The target was phosphoribosylaminoimidazole-succinocarboxamide synthase from Lactobacillaceae, an enzyme of purine biosynthesis. Its site combined a helical patch of histidine, lysine and arginine with neighboring strands and loops bearing mixed charges and a few hydrophobic side chains.

Target sequence: MTTLVTSGKTKELYTTDDSSVLRVHYTDHTTAGDGLRNELIENKGAVNNEISSMIFTYLNENGVDTHFIERVNETDQLNKKVEMIPLEVVIRNFAAGHFQKRFGTDYLQTLKEPVVEFFYKDNDLHDPIVTKSDAIGLDLIEADKLTQLEANGLKVNQILKGLFDKMNVTLVDFKLEFGINENGEIILADEISPDSCRLLDKDTNESLDKDVFRKEAGDMMPGYLEILHRLRAAI

The starting design was an 84-residue minibinder: SEEERQRRARKGLQLYVDDIKERNLSSFKKRDMLFFITVLSEEDLRDFLAEARRAEAATEHENEREAMRIMRELIEKELARRRQ

Here is the predicted structure of the unmutated complex.
Amino acid sequence: MTTLVTSGKTKELYTTDDSSVLRVHYTDHTTAGDGLRNELIENKGAVNNEISSMIFTYLNENGVDTHFIERVNETDQLNKKVEMIPLEVVIRNFAAGHFQKRFGTDYLQTLKEPVVEFFYKDNDLHDPIVTKSDAIGLDLIEADKLTQLEANGLKVNQILKGLFDKMNVTLVDFKLEFGINENGEIILADEISPDSCRLLDKDTNESLDKDVFRKEAGDMMPGYLEILHRLRAAI
Amino acid sequence: SEEERQRRARKGLQLYVDDIKERNLSSFKKRDMLFFITVLSEEDLRDFLAEARRAEAATEHENEREAMRIMRELIEKELARRRQ
Repeated sequence: MTTLVTSGKTKELYTTDDSSVLRVHYTDHTTAGDGLRNELIENKGAVNNEISSMIFTYLNENGVDTHFIERVNETDQLNKKVEMIPLEVVIRNFAAGHFQKRFGTDYLQTLKEPVVEFFYKDNDLHDPIVTKSDAIGLDLIEADKLTQLEANGLKVNQILKGLFDKMNVTLVDFKLEFGINENGEIILADEISPDSCRLLDKDTNESLDKDVFRKEAGDMMPGYLEILHRLRAAI
Repeated sequence: SEEERQRRARKGLQLYVDDIKERNLSSFKKRDMLFFITVLSEEDLRDFLAEARRAEAATEHENEREAMRIMRELIEKELARRRQ
């Protein structure tokens, strides 16, 4: 028996006959501006489902534990059920978005080391940025788990930079979410797709991600499909 | 210093205003604007409030109008909080 567990802005989570496994349905909903824009973009869910499935498979094969089990159809995949850590982890290889405005950098200014940012997932507080000390002090995560979380984020960054380099794509920044399994192990969850990454074609510097939608710069799907095509060739 | 932090906050929020006027929402999030709004002086908040109100009323673009409305409301809420 399957029942709806959670309905997010872009994905719906369902139980399965296995209590340790969730079925995730990828919808065509696309949002920008903290929900200021919310539109249905035909085929976006199916494309992101395939992209995220391929990337998680690649990560699993390269030593990163993920919640991904298998893609079951064009819009659905199976994921391991994990206890979600209430932190977003953002990794930045270049300055963009909020980081750029906060520090007054040039767009795409190179960073000496990847920057790791943590945000506390709380709707009432609007997901504020938190330091590592904040996260520990607020008991959002144990100190040793936070160290592992940061290390896992940087490991994912290293692997994905290599993959996207083979695809002739610049990985500018991206967001990760993690959970903890019953054995206390850090598990990468949520999704990795052009919804959650800033991706540029290396030859043209054109966006191949959701920034096209965010900036009203045209149809975002050609870039999403280009990422999918390059992934199929590289993996 | 306090004065330096306020200066940086003014510049940061102005960059959001500039983006909104160009209909660029790539960095538009309440959490990021609040980062600056809570540091600004009351004088600066009133200046930005006036600018947001003018832009909200004058623009022909729905996304700009809605984004300026959101900024106006965040500033109004912060000013009200300070009067308590």

None of these binders was made or assayed, so all structures and binding effects are predictions. Each candidate carried one substitution and was compared with the current lead, initially the starting design.

The first candidate changed aspartate 19 to alanine in the binder's first helix and was predicted to bind worse. Asp19 had formed a salt bridge with target Lys101, which a methyl group cannot replace. The variant could not be placed reliably, so that explanation remained an inference.

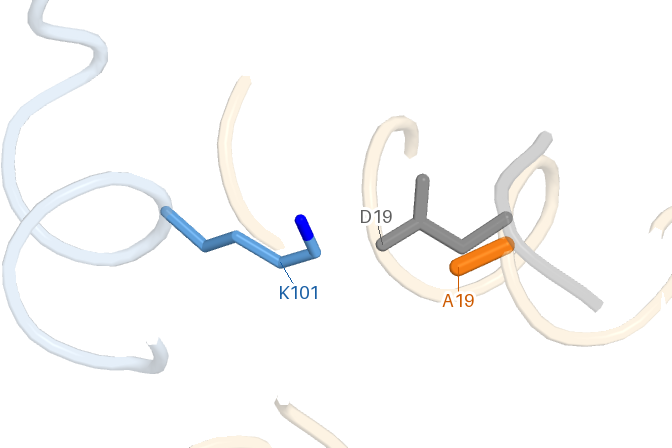
Aspartate 19 to alanine beside target Lys101, with the old side chain gray, the new one orange and target residues blue. Here and below, any dashes link polar atoms that lie close in one sampled model; the text follows the consensus of the predictions, so the two can differ.

Changing phenylalanine 36 to valine in the second helix underperformed in silico. The ring had rested against target Arg102. No dependable binding arrangement emerged, perhaps because valine is too short to cover that surface and is less suited to a helix.

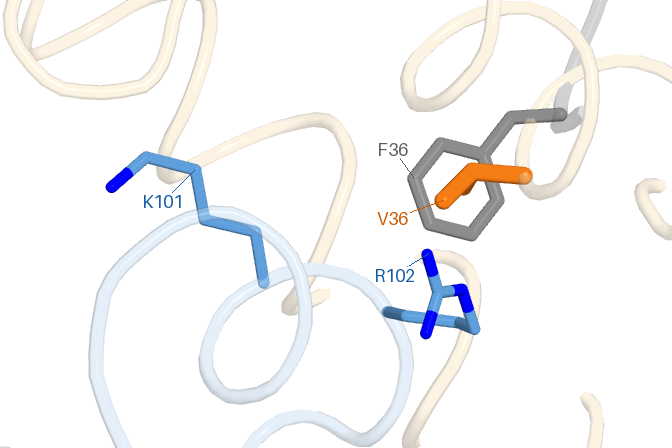
Phenylalanine 36 to valine, with target Lys101 and Arg102.

Substitution of aspartate 32 to glutamate, also in the second helix, left predicted affinity about the same. The longer acid kept its contact with target His98 and added a hydrogen bond to it and a salt bridge to target Arg102. Binder Leu15 and Asn24 lost their contacts, possibly offsetting the gains.

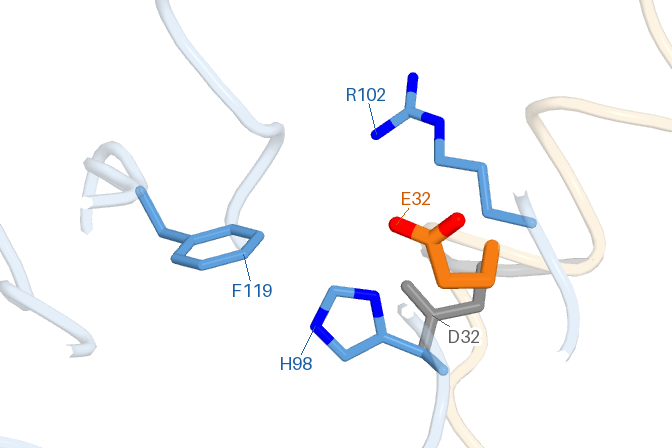
Aspartate 32 to glutamate, with target His98, Arg102 and Phe119.

One helical turn along, phenylalanine 35 to glutamate came out far ahead in the prediction. Phe35 had simply leaned on target Arg102, whereas Glu35 also formed a salt bridge with it and hydrogen-bonded to target His98. Binder Tyr16 gained a hydrogen bond to the same histidine. An acid appeared to complement this basic patch better than a ring, and the candidate became the current lead.

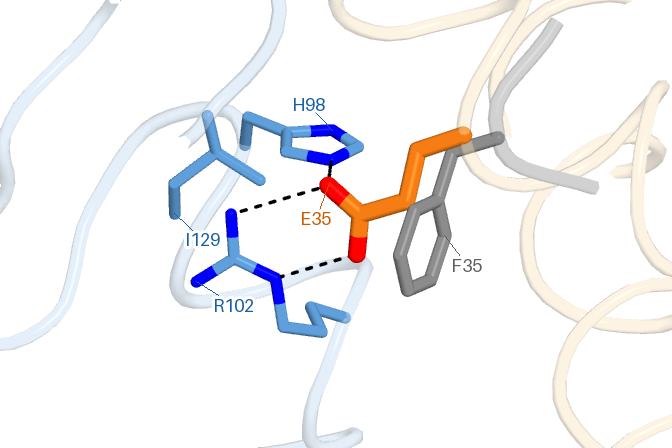
Phenylalanine 35 to glutamate, with target His98, Arg102 and Ile129.

In the loop between the first two helices, leucine 25 to lysine gave much lower predicted affinity. Leu25 had nestled against target Gly33 and Arg37 while its backbone hydrogen-bonded to that of target Arg214. The variant's position was uncertain, but a positive charge near these arginines would plausibly be repelled.

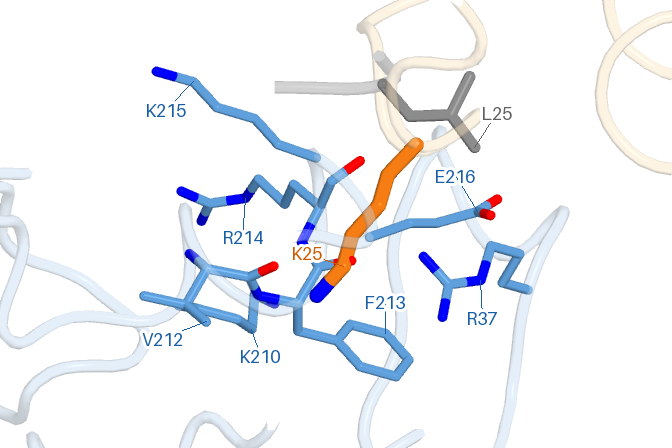
Leucine 25 to lysine, overlaid on the earlier design's pose, near target Arg37, Arg214 and Lys215.

The candidate changing lysine 30 to proline, at the start of the second helix, was predicted to bind far worse. Both residues touched target His126, but the backbone of Lys30 had also hydrogen-bonded to target Asp34. Proline lacks an amide hydrogen and merely rested against that aspartate, which probably explained the penalty.

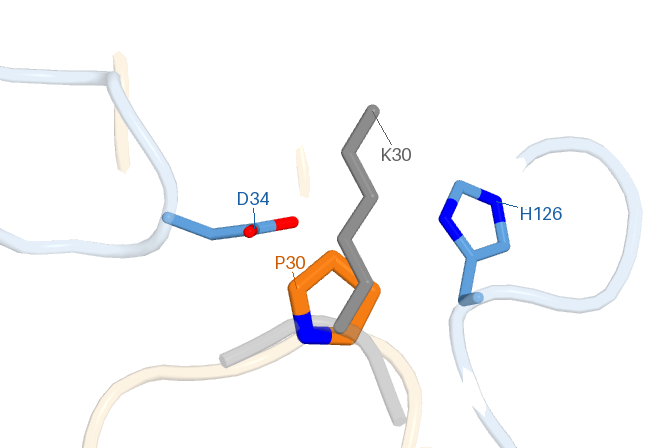
Lysine 30 to proline, with target Asp34 and His126.

Changing phenylalanine 36 to tyrosine came out far behind in the prediction. In the current lead, Phe36 lay against target His98, Lys101 and Arg102. Tyrosine traded that packing for a hydrogen bond to the Arg102 backbone, suggesting that accommodating the hydroxyl pulled the ring out of its seat.

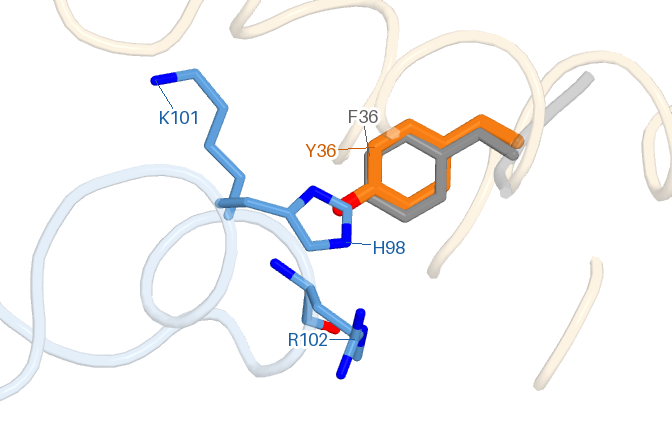
Phenylalanine 36 to tyrosine, with target His98, Lys101 and Arg102.

Aspartate 32 to glutamate, now alongside binder Glu35, underperformed heavily in silico. Glu32 again hydrogen-bonded to target His98, but it made no salt bridge, and Glu35 lost its packing against that histidine. Since the same substitution had been neutral beside Phe35, the two glutamates may have repelled each other or competed for one patch.

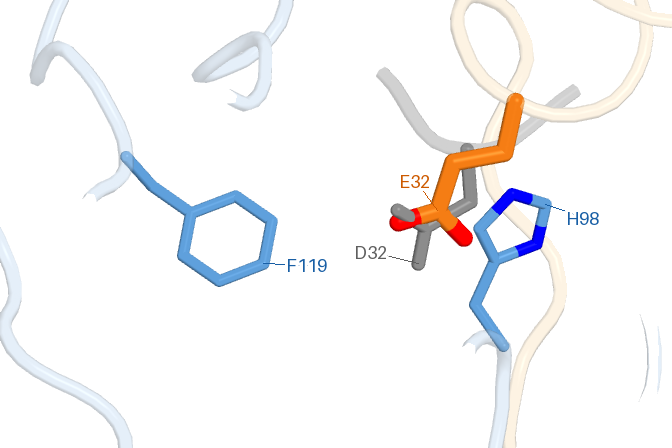
Aspartate 32 to glutamate, with target His98 and Phe119.

Predicted affinity was lower when the next candidate changed arginine 31 to asparagine, early in the second helix. Arg31 had formed a salt bridge with target Glu88 and touched Phe119 and Asp127. Asn31 instead hydrogen-bonded to the backbone of target Leu125 and lay against His126 and Pro128. Binder Tyr16 also lost its hold on target His98, so the cost may have arisen elsewhere in the interface.

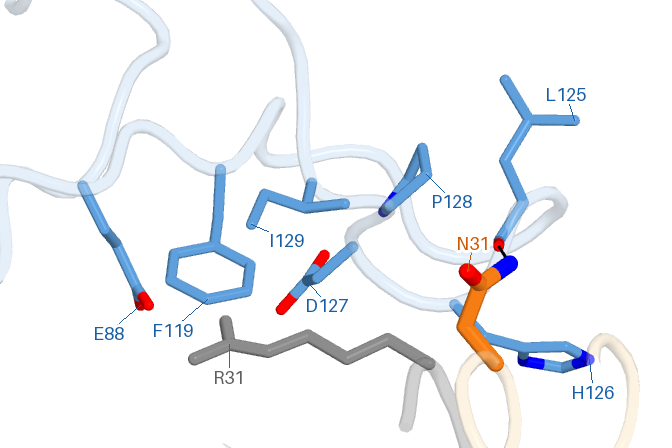
Arginine 31 to asparagine, with target Glu88, Phe119 and Leu125 through Ile129.

Back in the binder's loop, phenylalanine 28 to serine was predicted to bind much worse. The ring had covered target Gly33 and Leu36, a nonpolar surface that a small polar side chain would probably leave exposed. Modelling gave no trustworthy complex in which to check this.

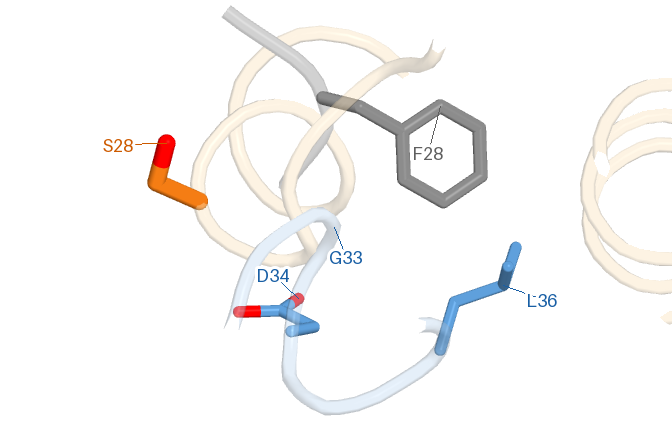
Phenylalanine 28 to serine, overlaid on the earlier design's pose, near target Gly33, Asp34 and Leu36.

Substitution of glutamate 35 to histidine fell far behind in the prediction. His35 still touched target His98 and Arg102 and hydrogen-bonded to the arginine, but the salt bridge and the hydrogen bond to His98 were gone. Together with the phenylalanine comparison, this pointed to the value of negative charge here.

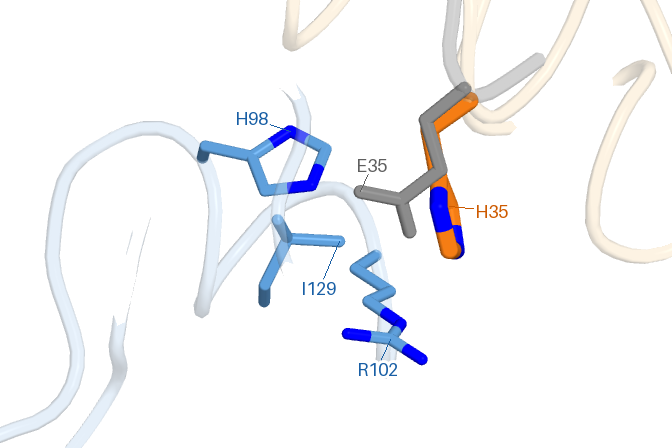
Glutamate 35 to histidine, with target His98, Arg102 and Ile129.

Changing aspartate 32 to histidine outperformed the current lead in silico. Both side chains rested on target His98, and binder Leu25 and Phe28 lost some packing, so the contacts did not explain the gain. Removing a negative charge near binder Glu35 may have helped. His32 was carried forward.

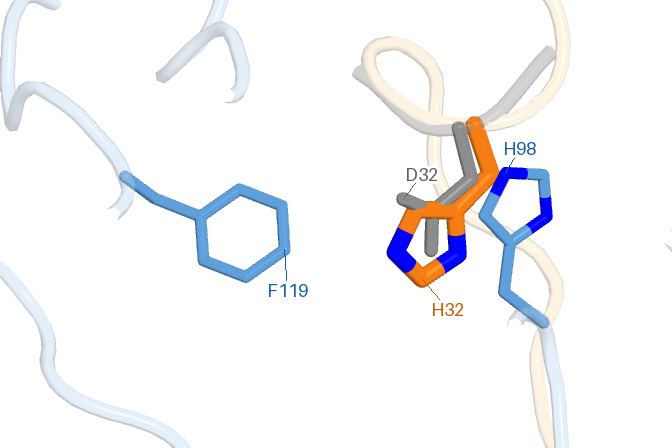
Aspartate 32 to histidine, with target His98 and Phe119.

In the first helix, tyrosine 16 to aspartate lowered predicted affinity sharply. Tyr16 had hydrogen-bonded to target His98 and lain against both it and Lys101. Aspartate, apparently too short to reach them, made no lasting contact. The binder shifted, and its Glu35, Phe36 and Asn63 each lost some packing.

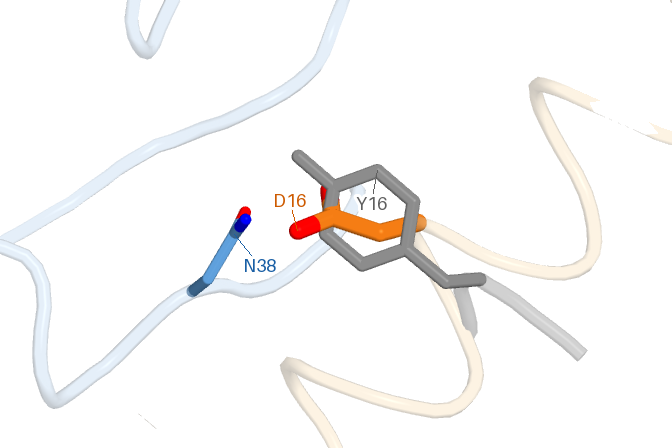
Tyrosine 16 to aspartate, with the old binder overlaid on the new pose, near target Asn38.

The candidate changing arginine 31 to glycine was predicted to bind better. Gly31 gave up the salt bridge to target Glu88 and only grazed His126, but binder Ser26 gained hydrogen bonds to target Arg198 and Asp211, and binder Leu25 regained target Gly33. Removing the side chain may have let the preceding loop settle in a way that asparagine had not. This became the current lead.

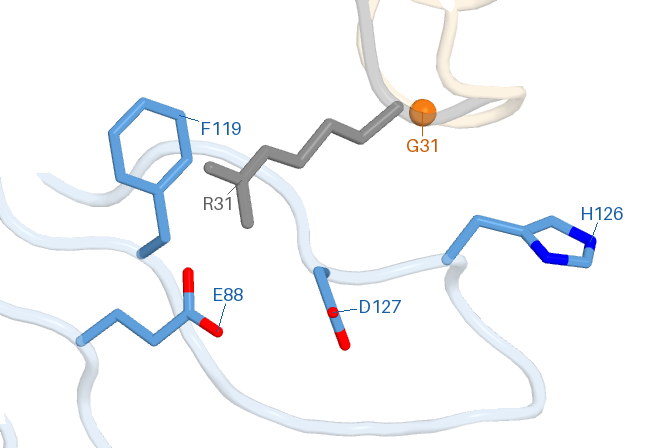
Arginine 31 to glycine, with target Glu88, Phe119, His126 and Asp127.

Histidine 32 to glutamate underperformed by a wide margin in silico. Glu32 stayed against target His98 and gained a salt bridge to Arg102, but binder Tyr16 lost target His98 and binder Ser26 lost its hydrogen bond to target Arg198. Once more, a second glutamate beside binder Glu35 seemed to disturb more than it supplied.

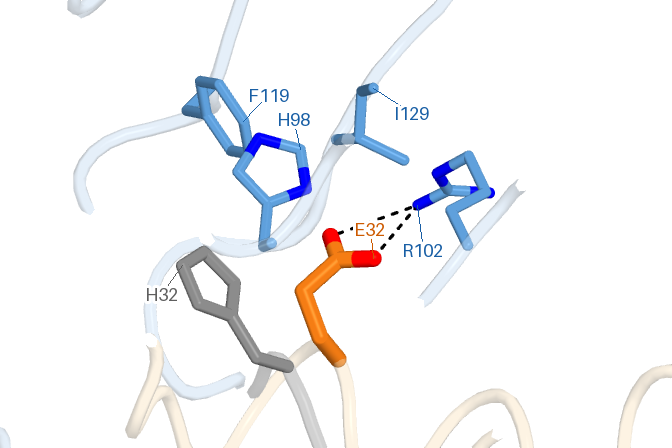
Histidine 32 to glutamate, with target His98, Arg102, Phe119 and Ile129.

Changing tyrosine 16 to glutamate came out roughly level in the prediction. The contacts with target His98 disappeared, as did the hydrogen bonds of binder Ser26, but Glu16 formed a salt bridge with target Lys101. Its extra methylene probably allowed a compensation that aspartate could not reach. The current lead kept Tyr16.

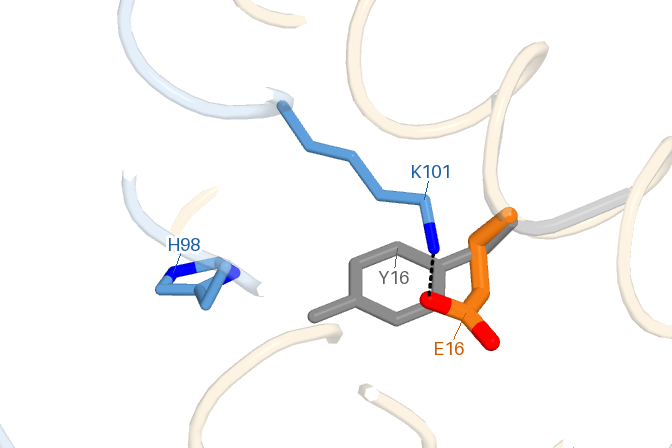
Tyrosine 16 to glutamate, with target His98 and Lys101.

In the fourth helix, asparagine 63 to leucine left predicted affinity essentially unchanged. Asn63 had touched target Leu36 and Arg37 and hydrogen-bonded to Glu216, whereas leucine touched only Arg37. The lost contacts seemed to matter little, and the substitution was not carried forward.

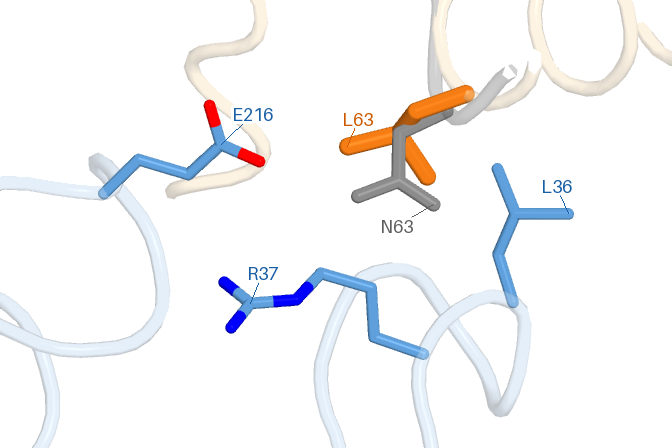
Asparagine 63 to leucine, with target Leu36, Arg37 and Glu216.

The best design overall combined Gly31, His32 and Glu35 and was predicted to bind far better than the starting design, with a confidently modelled interface.

Its sequence was: SEEERQRRARKGLQLYVDDIKERNLSSFKKGHMLEFITVLSEEDLRDFLAEARRAEAATEHENEREAMRIMRELIEKELARRRQ

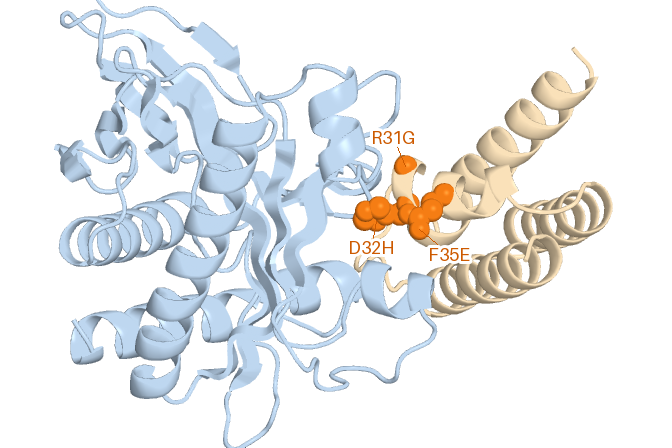
The final complex, with the target pale blue, the binder pale orange and side chains that differ from the start as orange spheres.

Against the target's His98, Lys101 and Arg102 patch, the predictions favored a binder with glutamate at 35, aspartate at 19, phenylalanine at 36 and histidine at 32. Position 16 appeared to need enough length to reach that patch, as tyrosine or glutamate. In the binder's loop, they favored hydrophobic Leu25 and Phe28 against target Gly33, Leu36 and Arg37. Glycine was preferred at binder position 31, while 63 tolerated asparagine or leucine.

The predictions disfavored lysine at 25, proline at 30, asparagine at 31, the shorter side chains tried at 16, 19, 28 and 36, a ring at 35, a ring hydroxyl at 36, and glutamates at both 32 and 35. An added hydrogen bond or salt bridge did not raise predicted affinity reliably when it displaced contacts already in place.